Client: The target is a bacterial SCP orthologue domain-containing protein from the Terrabacteria group.

Target sequence: MARAKIPDEVGGPATRAAVAGGADRETTATAVRYLLQLLAERAPGNTVEVRVPPFGAVQCIPGPRHTRGTPPNVIETDAATWLSLASGGTTWEEGVASGRIHASGQRASLEGLVPLRY

Starting nanobody, numbered sequentially along the chain: DVQLVESGGGLVQAGGSLRLSCAASGFEDDLFLSYWGRQAPGKGREWVSGILGSGGFKAYAKSVKGRFTISRDNAKNTLYLQMNNLKPEDTALYYCARLSFWEDEKTYWGQGTQVTVSS

Predicted structure:
């Protein structure tokens, strides 16, 4: 099975539309997955899994790899919160404090990795 | 169970046109990105054009913008690429691909259809 990433020519405009608000579900899904792709490119690794159901998940951040089953470091949040984190509308600390981000594990943090340049 | 089948390739003179088709079957996803890619002899794969499953958003590589048009027929679950004003550098194996948003970044792709543009 060949893997392909979302091209910048699709992902960039979709992200700008989704961050601006009012985007349809397909545009939102594209933006979410593109931003997760950018996160993994910025901080490659298998230490932390970032989940944004229902649209996507990625592993990132260097460190010990966890194989088979659930990684020990997991971050889960919804699409709106993920878009806000990635665009700089919400800080990591604010998202965690408000309960909109679930972070489990000693290394489950995106501090210093968000916002992303898209 | 899932399948993408390209058709419509062939040999064409420079300046001519071709319409490629990609029939999709066995897919159950409702959120996906479809796209056309190509691979010229001795070169890596190049992204050509993409469209969301709804048909609401389209994008093109700079090298084909204005000459190629991507579209979908929802009733037939078929992706199209209209290629106009073809040039010898468009010669490649053209394949369609589908990125499902419900499966961990899996991309499904067909076997491709050959387009050869003679000068």

Consultant: Every structure and outcome here is a computed prediction, and none is measured.

Client: The binder's F101, in CDR3, rests against target A29, T30 and R33, with a backbone hydrogen bond to R33. Is the F101I design predicted to be stronger or weaker than the start?

Consultant: Weaker, so the start remains the running best. The design cannot be placed reliably on the target. Isoleucine branches close to the backbone, which may fit poorly against this helix.

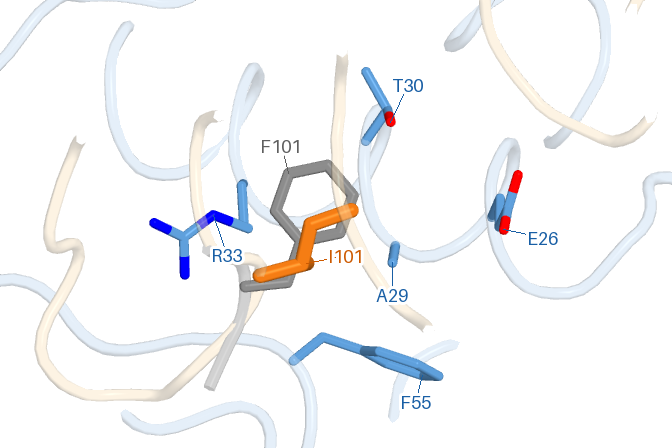
F101I beside target A29, T30 and R33, with the old side chain gray, the new one orange and target residues blue. In every panel, a dashed line is a polar contact in that particular model; some don't hold up in repeat predictions, and the text doesn't count them.

Client: The binder's neighbouring S100 only grazes target R33. Does S100D gain or lose affinity?

Consultant: It loses predicted affinity, and no dependable pose emerges. A nearby arginine does not guarantee a salt bridge, and aspartate may disturb the loop instead.

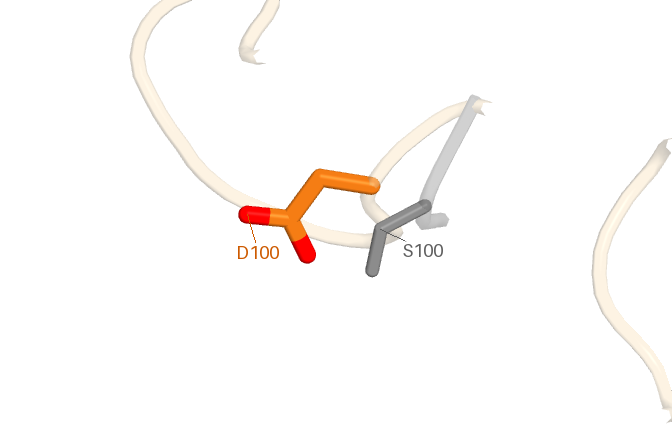
S100D, with no target residue close enough to be drawn.

Client: In CDR1, the binder's L31 lies against target R25, E26 and F55. Does L31H make a better or a worse binder?

Consultant: A worse one in the prediction, with an uncertain pose. The more polar histidine probably substitutes poorly for leucine against an aromatic ring and the carbon stems of charged side chains.

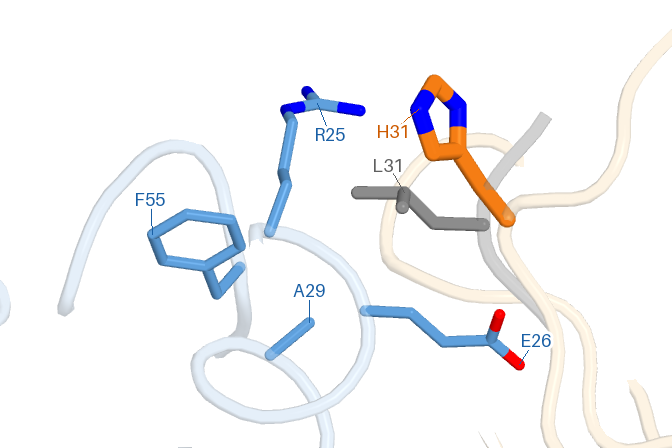
L31H beside target R25, E26, A29 and F55.

Client: Back to the binder's F101, on target A29, T30 and R33. Does F101L disrupt association?

Consultant: No, predicted association improves, and this becomes the running best. L101 keeps only the A29 contact, but the binder's W102 gains a backbone hydrogen bond to target R33, its E103 reaches target P53, and its A59 reaches target V10. Some contacts with target R25 and E26 go, including a salt bridge. Leucine, smaller than phenylalanine and branched farther out than isoleucine, may let CDR3 settle better.

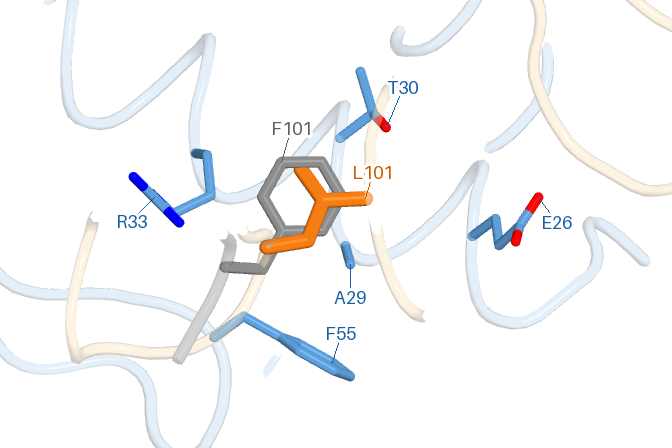
F101L beside target A29, T30 and R33.

Client: The binder's A59, in CDR2, now touches target E9 and V10. Does A59N compromise binding relative to the running best?

Consultant: Yes, predicted binding falls sharply, and the pose is unresolved. A larger, polar amide may not fit where the methyl group meets the helix.

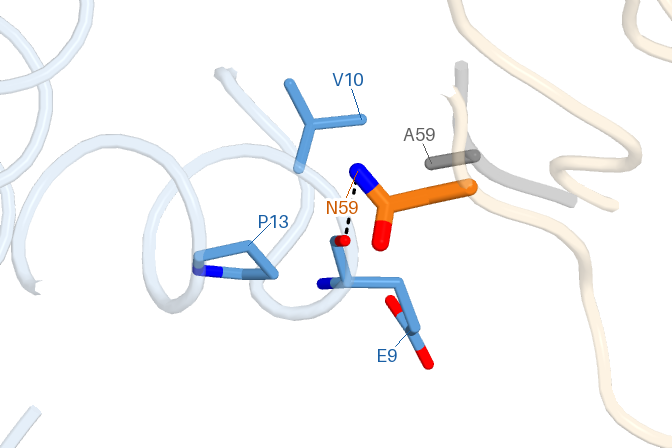
A59N beside target E9, V10 and P13.

Client: The binder's D30 skims target E26, its L31 contacts target R25, E26 and F55, and its L99 meets target I6. Is D30P+L31I+L99I stronger or weaker than the running best?

Consultant: Weaker, by prediction. P30 has no stable contact, I31 loses target R25, and I99 makes only glancing contacts. The binder's W102 also loses its bond to target R33. The isoleucines may fit less well, or proline may constrain CDR1, but these effects cannot be separated.

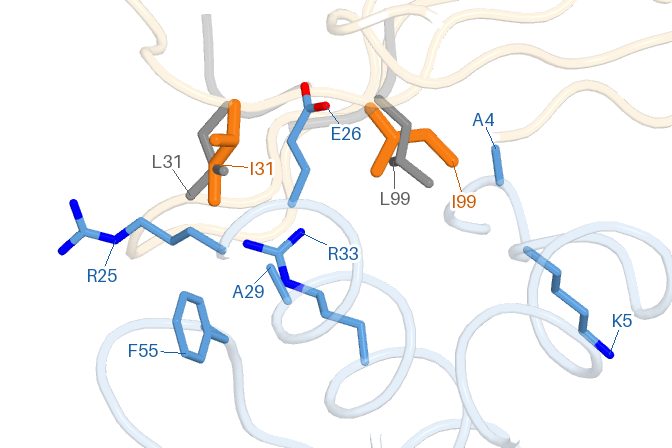
L31I and L99I, with target residues including A4, R25, E26 and F55.

Client: The backbone of the binder's G53, in CDR2, hydrogen-bonds to target E26. Tell me whether G53A gains or loses affinity.

Consultant: Neither; predicted affinity is about the same, so glycine stays. The bond persists, and the binder's L52 and S54 gain contacts with E26, while contacts with target V10 and T30 are lost. The changes may cancel out.

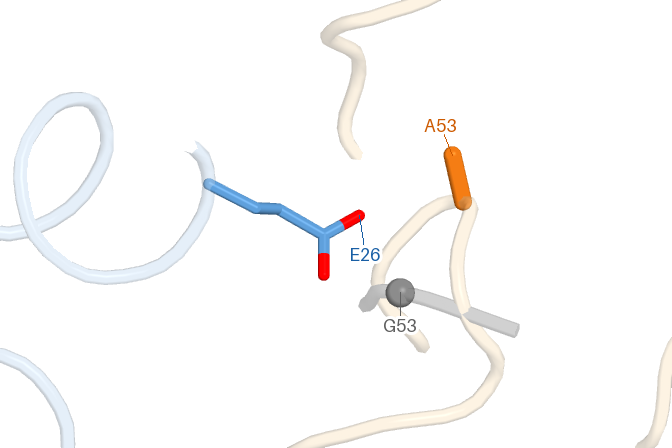
G53A near target E26, with the old binder laid onto the new pose.

Client: The binder's T107, in CDR3, just brushes target A4. Is T107V better or worse?

Consultant: Neither; it is predicted to be comparable and is not kept. Valine makes no lasting contact, which suggests that the threonine hydroxyl contributes little in this design.

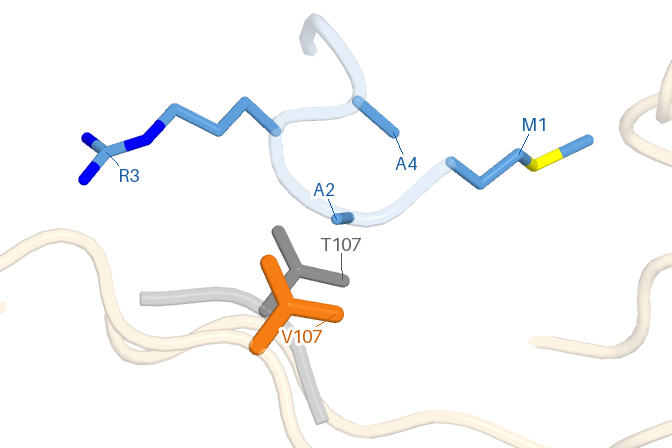
T107V beside target M1, A2, R3 and A4.

Client: The binder's F32, in CDR1, has only marginal contact with target E26. Does F32A disrupt association?

Consultant: Yes, severely in the prediction, leaving no reliable pose. Its target contact does not explain so large a loss. The ring may support the binder's own loops.

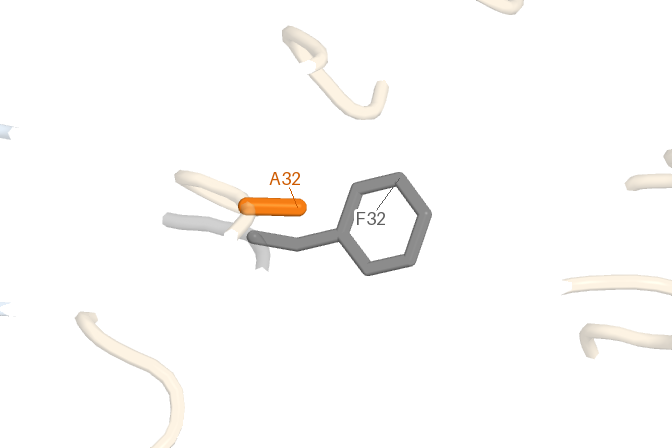
F32A, with no target residue near enough to show.

Client: The binder's L33 touches target V10, its S100 backbone bonds to target R33, and its K106 has no regular partner on the target. Does L33G+S100Y+K106E compromise binding?

Consultant: Yes, modelled binding is far worse, and the placement is uncertain. Glycine removes a hydrophobic side chain from CDR1, while tyrosine adds bulk and glutamate reverses a charge in CDR3. Any of these could be responsible.

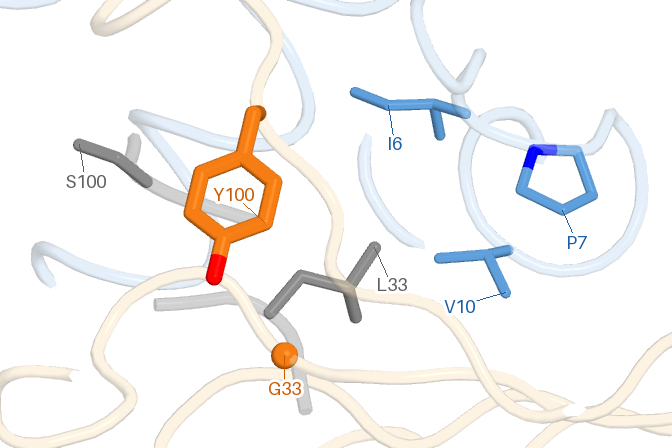
L33G and S100Y with target I6, P7 and V10.

Client: The binder's L33 sits on target V10, and its L101 on target A29. Its E103 runs along target P53 to G56, bonding backbone to backbone with P54. Is L33Y+L101Y+E103F stronger or weaker?

Consultant: It is predicted to be much weaker, with no trustworthy pose. The aromatic rings may crowd surfaces that suit slimmer side chains, though no single edit can be blamed.

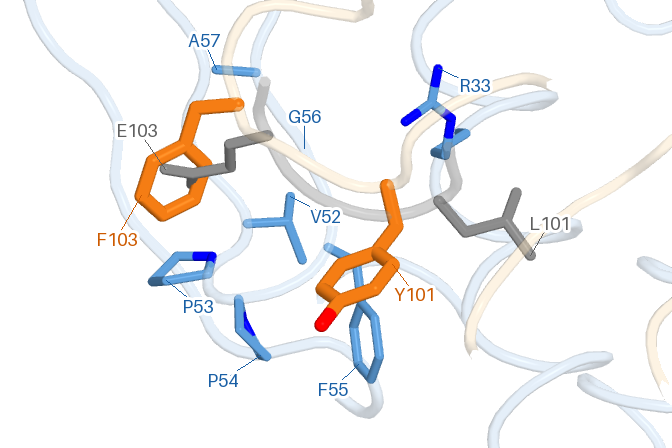
E103F and L101Y beside target R33 and the stretch from V52 to A57.

Client: The binder's A59 touches target E9 and V10. Its W102 lies on target P54 and bonds to R33, while its E105 contacts target R33 and forms a salt bridge with R3. Does A59M+W102A+E105M gain or lose affinity?

Consultant: It loses computed affinity. M59 meets target P13 instead, A102 hardly reaches R33, and M105 keeps R33 but loses the salt bridge. The binder's E103 also loses its backbone bond to target P54. Looser CDR3 anchoring is a plausible cause, although the CDR2 edit may contribute.

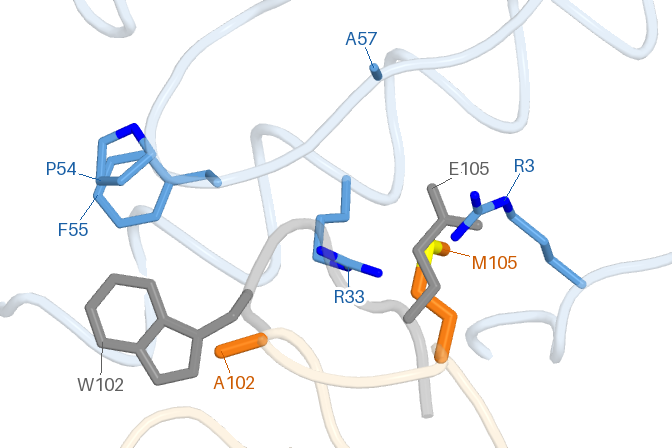
E105M and W102A beside target R3, R33 and P54.

Client: Take the binder's W102 alone, with its contact to target P54 and backbone bond to R33. Does W102L make a better or a worse binder?

Consultant: A better one in the prediction, and it joins F101L in the running best. Leucine keeps both interactions, so the contacts do not explain the gain. They do suggest that the large indole ring is unnecessary.

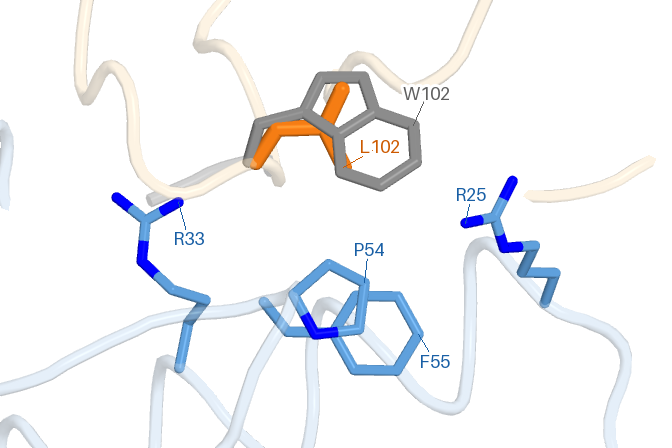
W102L beside target R25, R33, P54 and F55.

Client: The binder's F57, in CDR2, contacts target P13, A17 and T27. Its L102 meets target P54 and R33, and its E105 pairs with target R3. Does F57I+L102D+E105Q disrupt association?

Consultant: No, predicted association improves, and all three edits carry forward. I57 lies against target P13 and A14. D102 gives up P54 but retains the backbone bond to R33, and Q105 hydrogen-bonds to R3 while leaning on R33. The binder's L52 also gains target V10. Aspartate may suit the nearby arginines, and isoleucine the helix surface, but no edit is tested alone.

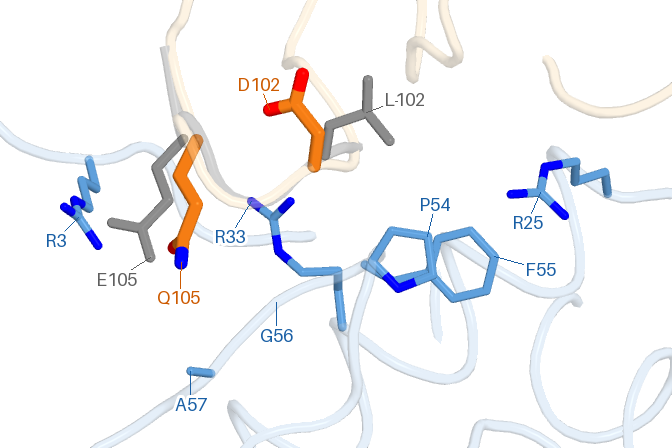
E105Q and L102D with target residues including R3, R25, R33 and P54.

Client: The binder's I51 has no persistent target contact, its L52 touches target V10 and T30, and its S100 backbone bonds to target R33. Does I51L+L52R+S100Q compromise binding?

Consultant: Yes, the predicted loss is large, and no pose is convincing. Arginine puts a long, charged side chain at a largely nonpolar CDR2 contact. That is a reasonable suspect, though the other edits may also matter.

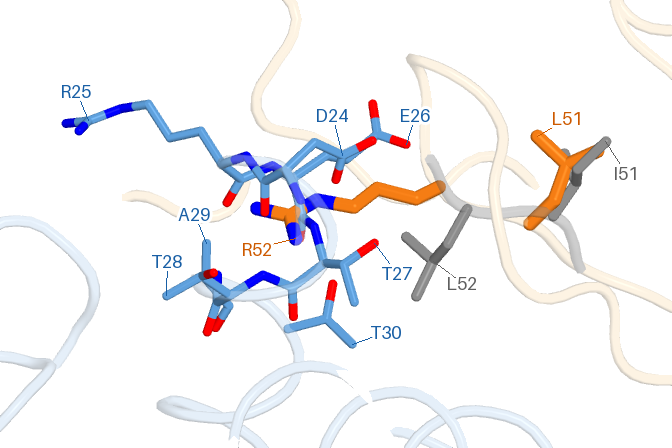
L52R and I51L beside target D24 to T30, with the variant laid onto the earlier design's pose.

Client: The binder's F32 still only grazes target E26. Is F32Y stronger or weaker than the running best?

Consultant: Neither; predicted binding is equivalent, so phenylalanine stays. Tyrosine grazes E26 too, and the binder's D102 gains a backbone bond to target F55. Tolerating tyrosine but not alanine fits a structural role for the ring.

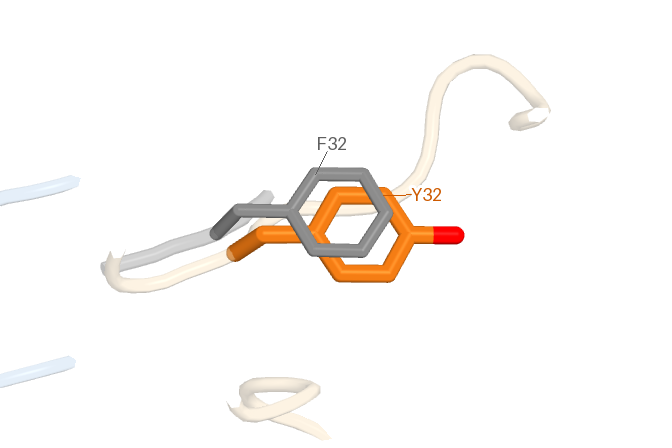
F32Y, with no target residue within drawing distance.

Client: In the running best, the binder's G53 still bonds through its backbone to target E26. Does G53A gain or lose affinity in this setting?

Consultant: It gains predicted affinity and is kept. A53 holds the bond, the binder's S54 adds a backbone bond to E26, and its T107 settles against target A4. The binder's W47 and L52 lose target V10, and its R72 loses a salt bridge with E26. Alanine may steady the CDR2 turn. Since the same edit is neutral earlier, its value seems to depend on the surrounding sequence.

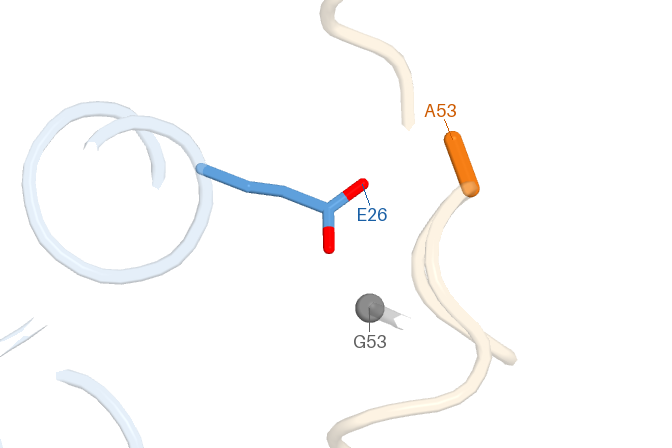
G53A and target E26, with the old binder superimposed on the new pose.

Client: Which design is best overall?

Consultant: That one, which differs from the start by G53A+F57I+F101L+W102D+E105Q. It is predicted to bind far better than the start, and its interface is modelled with confidence.

Final sequence: DVQLVESGGGLVQAGGSLRLSCAASGFEDDLFLSYWGRQAPGKGREWVSGILASGGIKAYAKSVKGRFTISRDNAKNTLYLQMNNLKPEDTALYYCARLSLDEDQKTYWGQGTQVTVSS

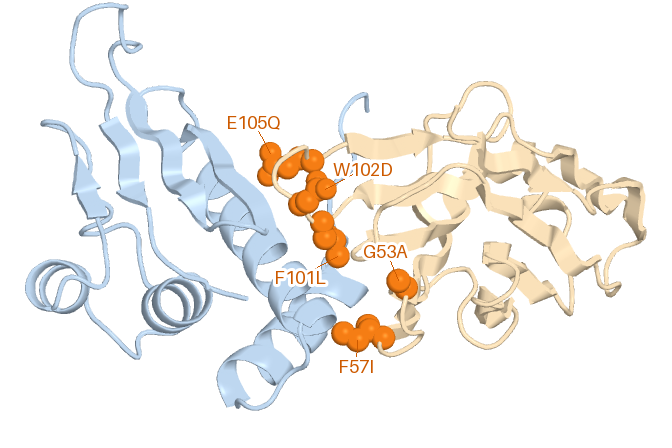
The final complex, with the target pale blue, the binder pale orange and side chains that differ from the start as orange spheres.

Client: What does this target want from a binder?

Consultant: The predictions favor moderately sized aliphatic side chains against its helices. The binder's L101 covers target A29, T30 and R33, where leucine does better than phenylalanine or isoleucine. Its L31 and L52 flank target E26, while its L33, I57 and small A59 gather around target V10. Its framework W47 rests on target P7 and E9.

They also favor backbone hydrogen bonds: from the binder's A53 and S54 to target E26, from its S100 and D102 to target R33, and from its E103 to target P54. Binder position 102 needs no large ring, and the neutral, polar Q105 bonds to the backbone of target A57.

On the binder, the predictions argue against removing the aromatic ring at 32, or placing histidine at 31, asparagine at 59 or aspartate at 100. Aromatics at 33, 101 and 103 and arginine at 52 also look unfavorable, though that evidence comes only from combined edits.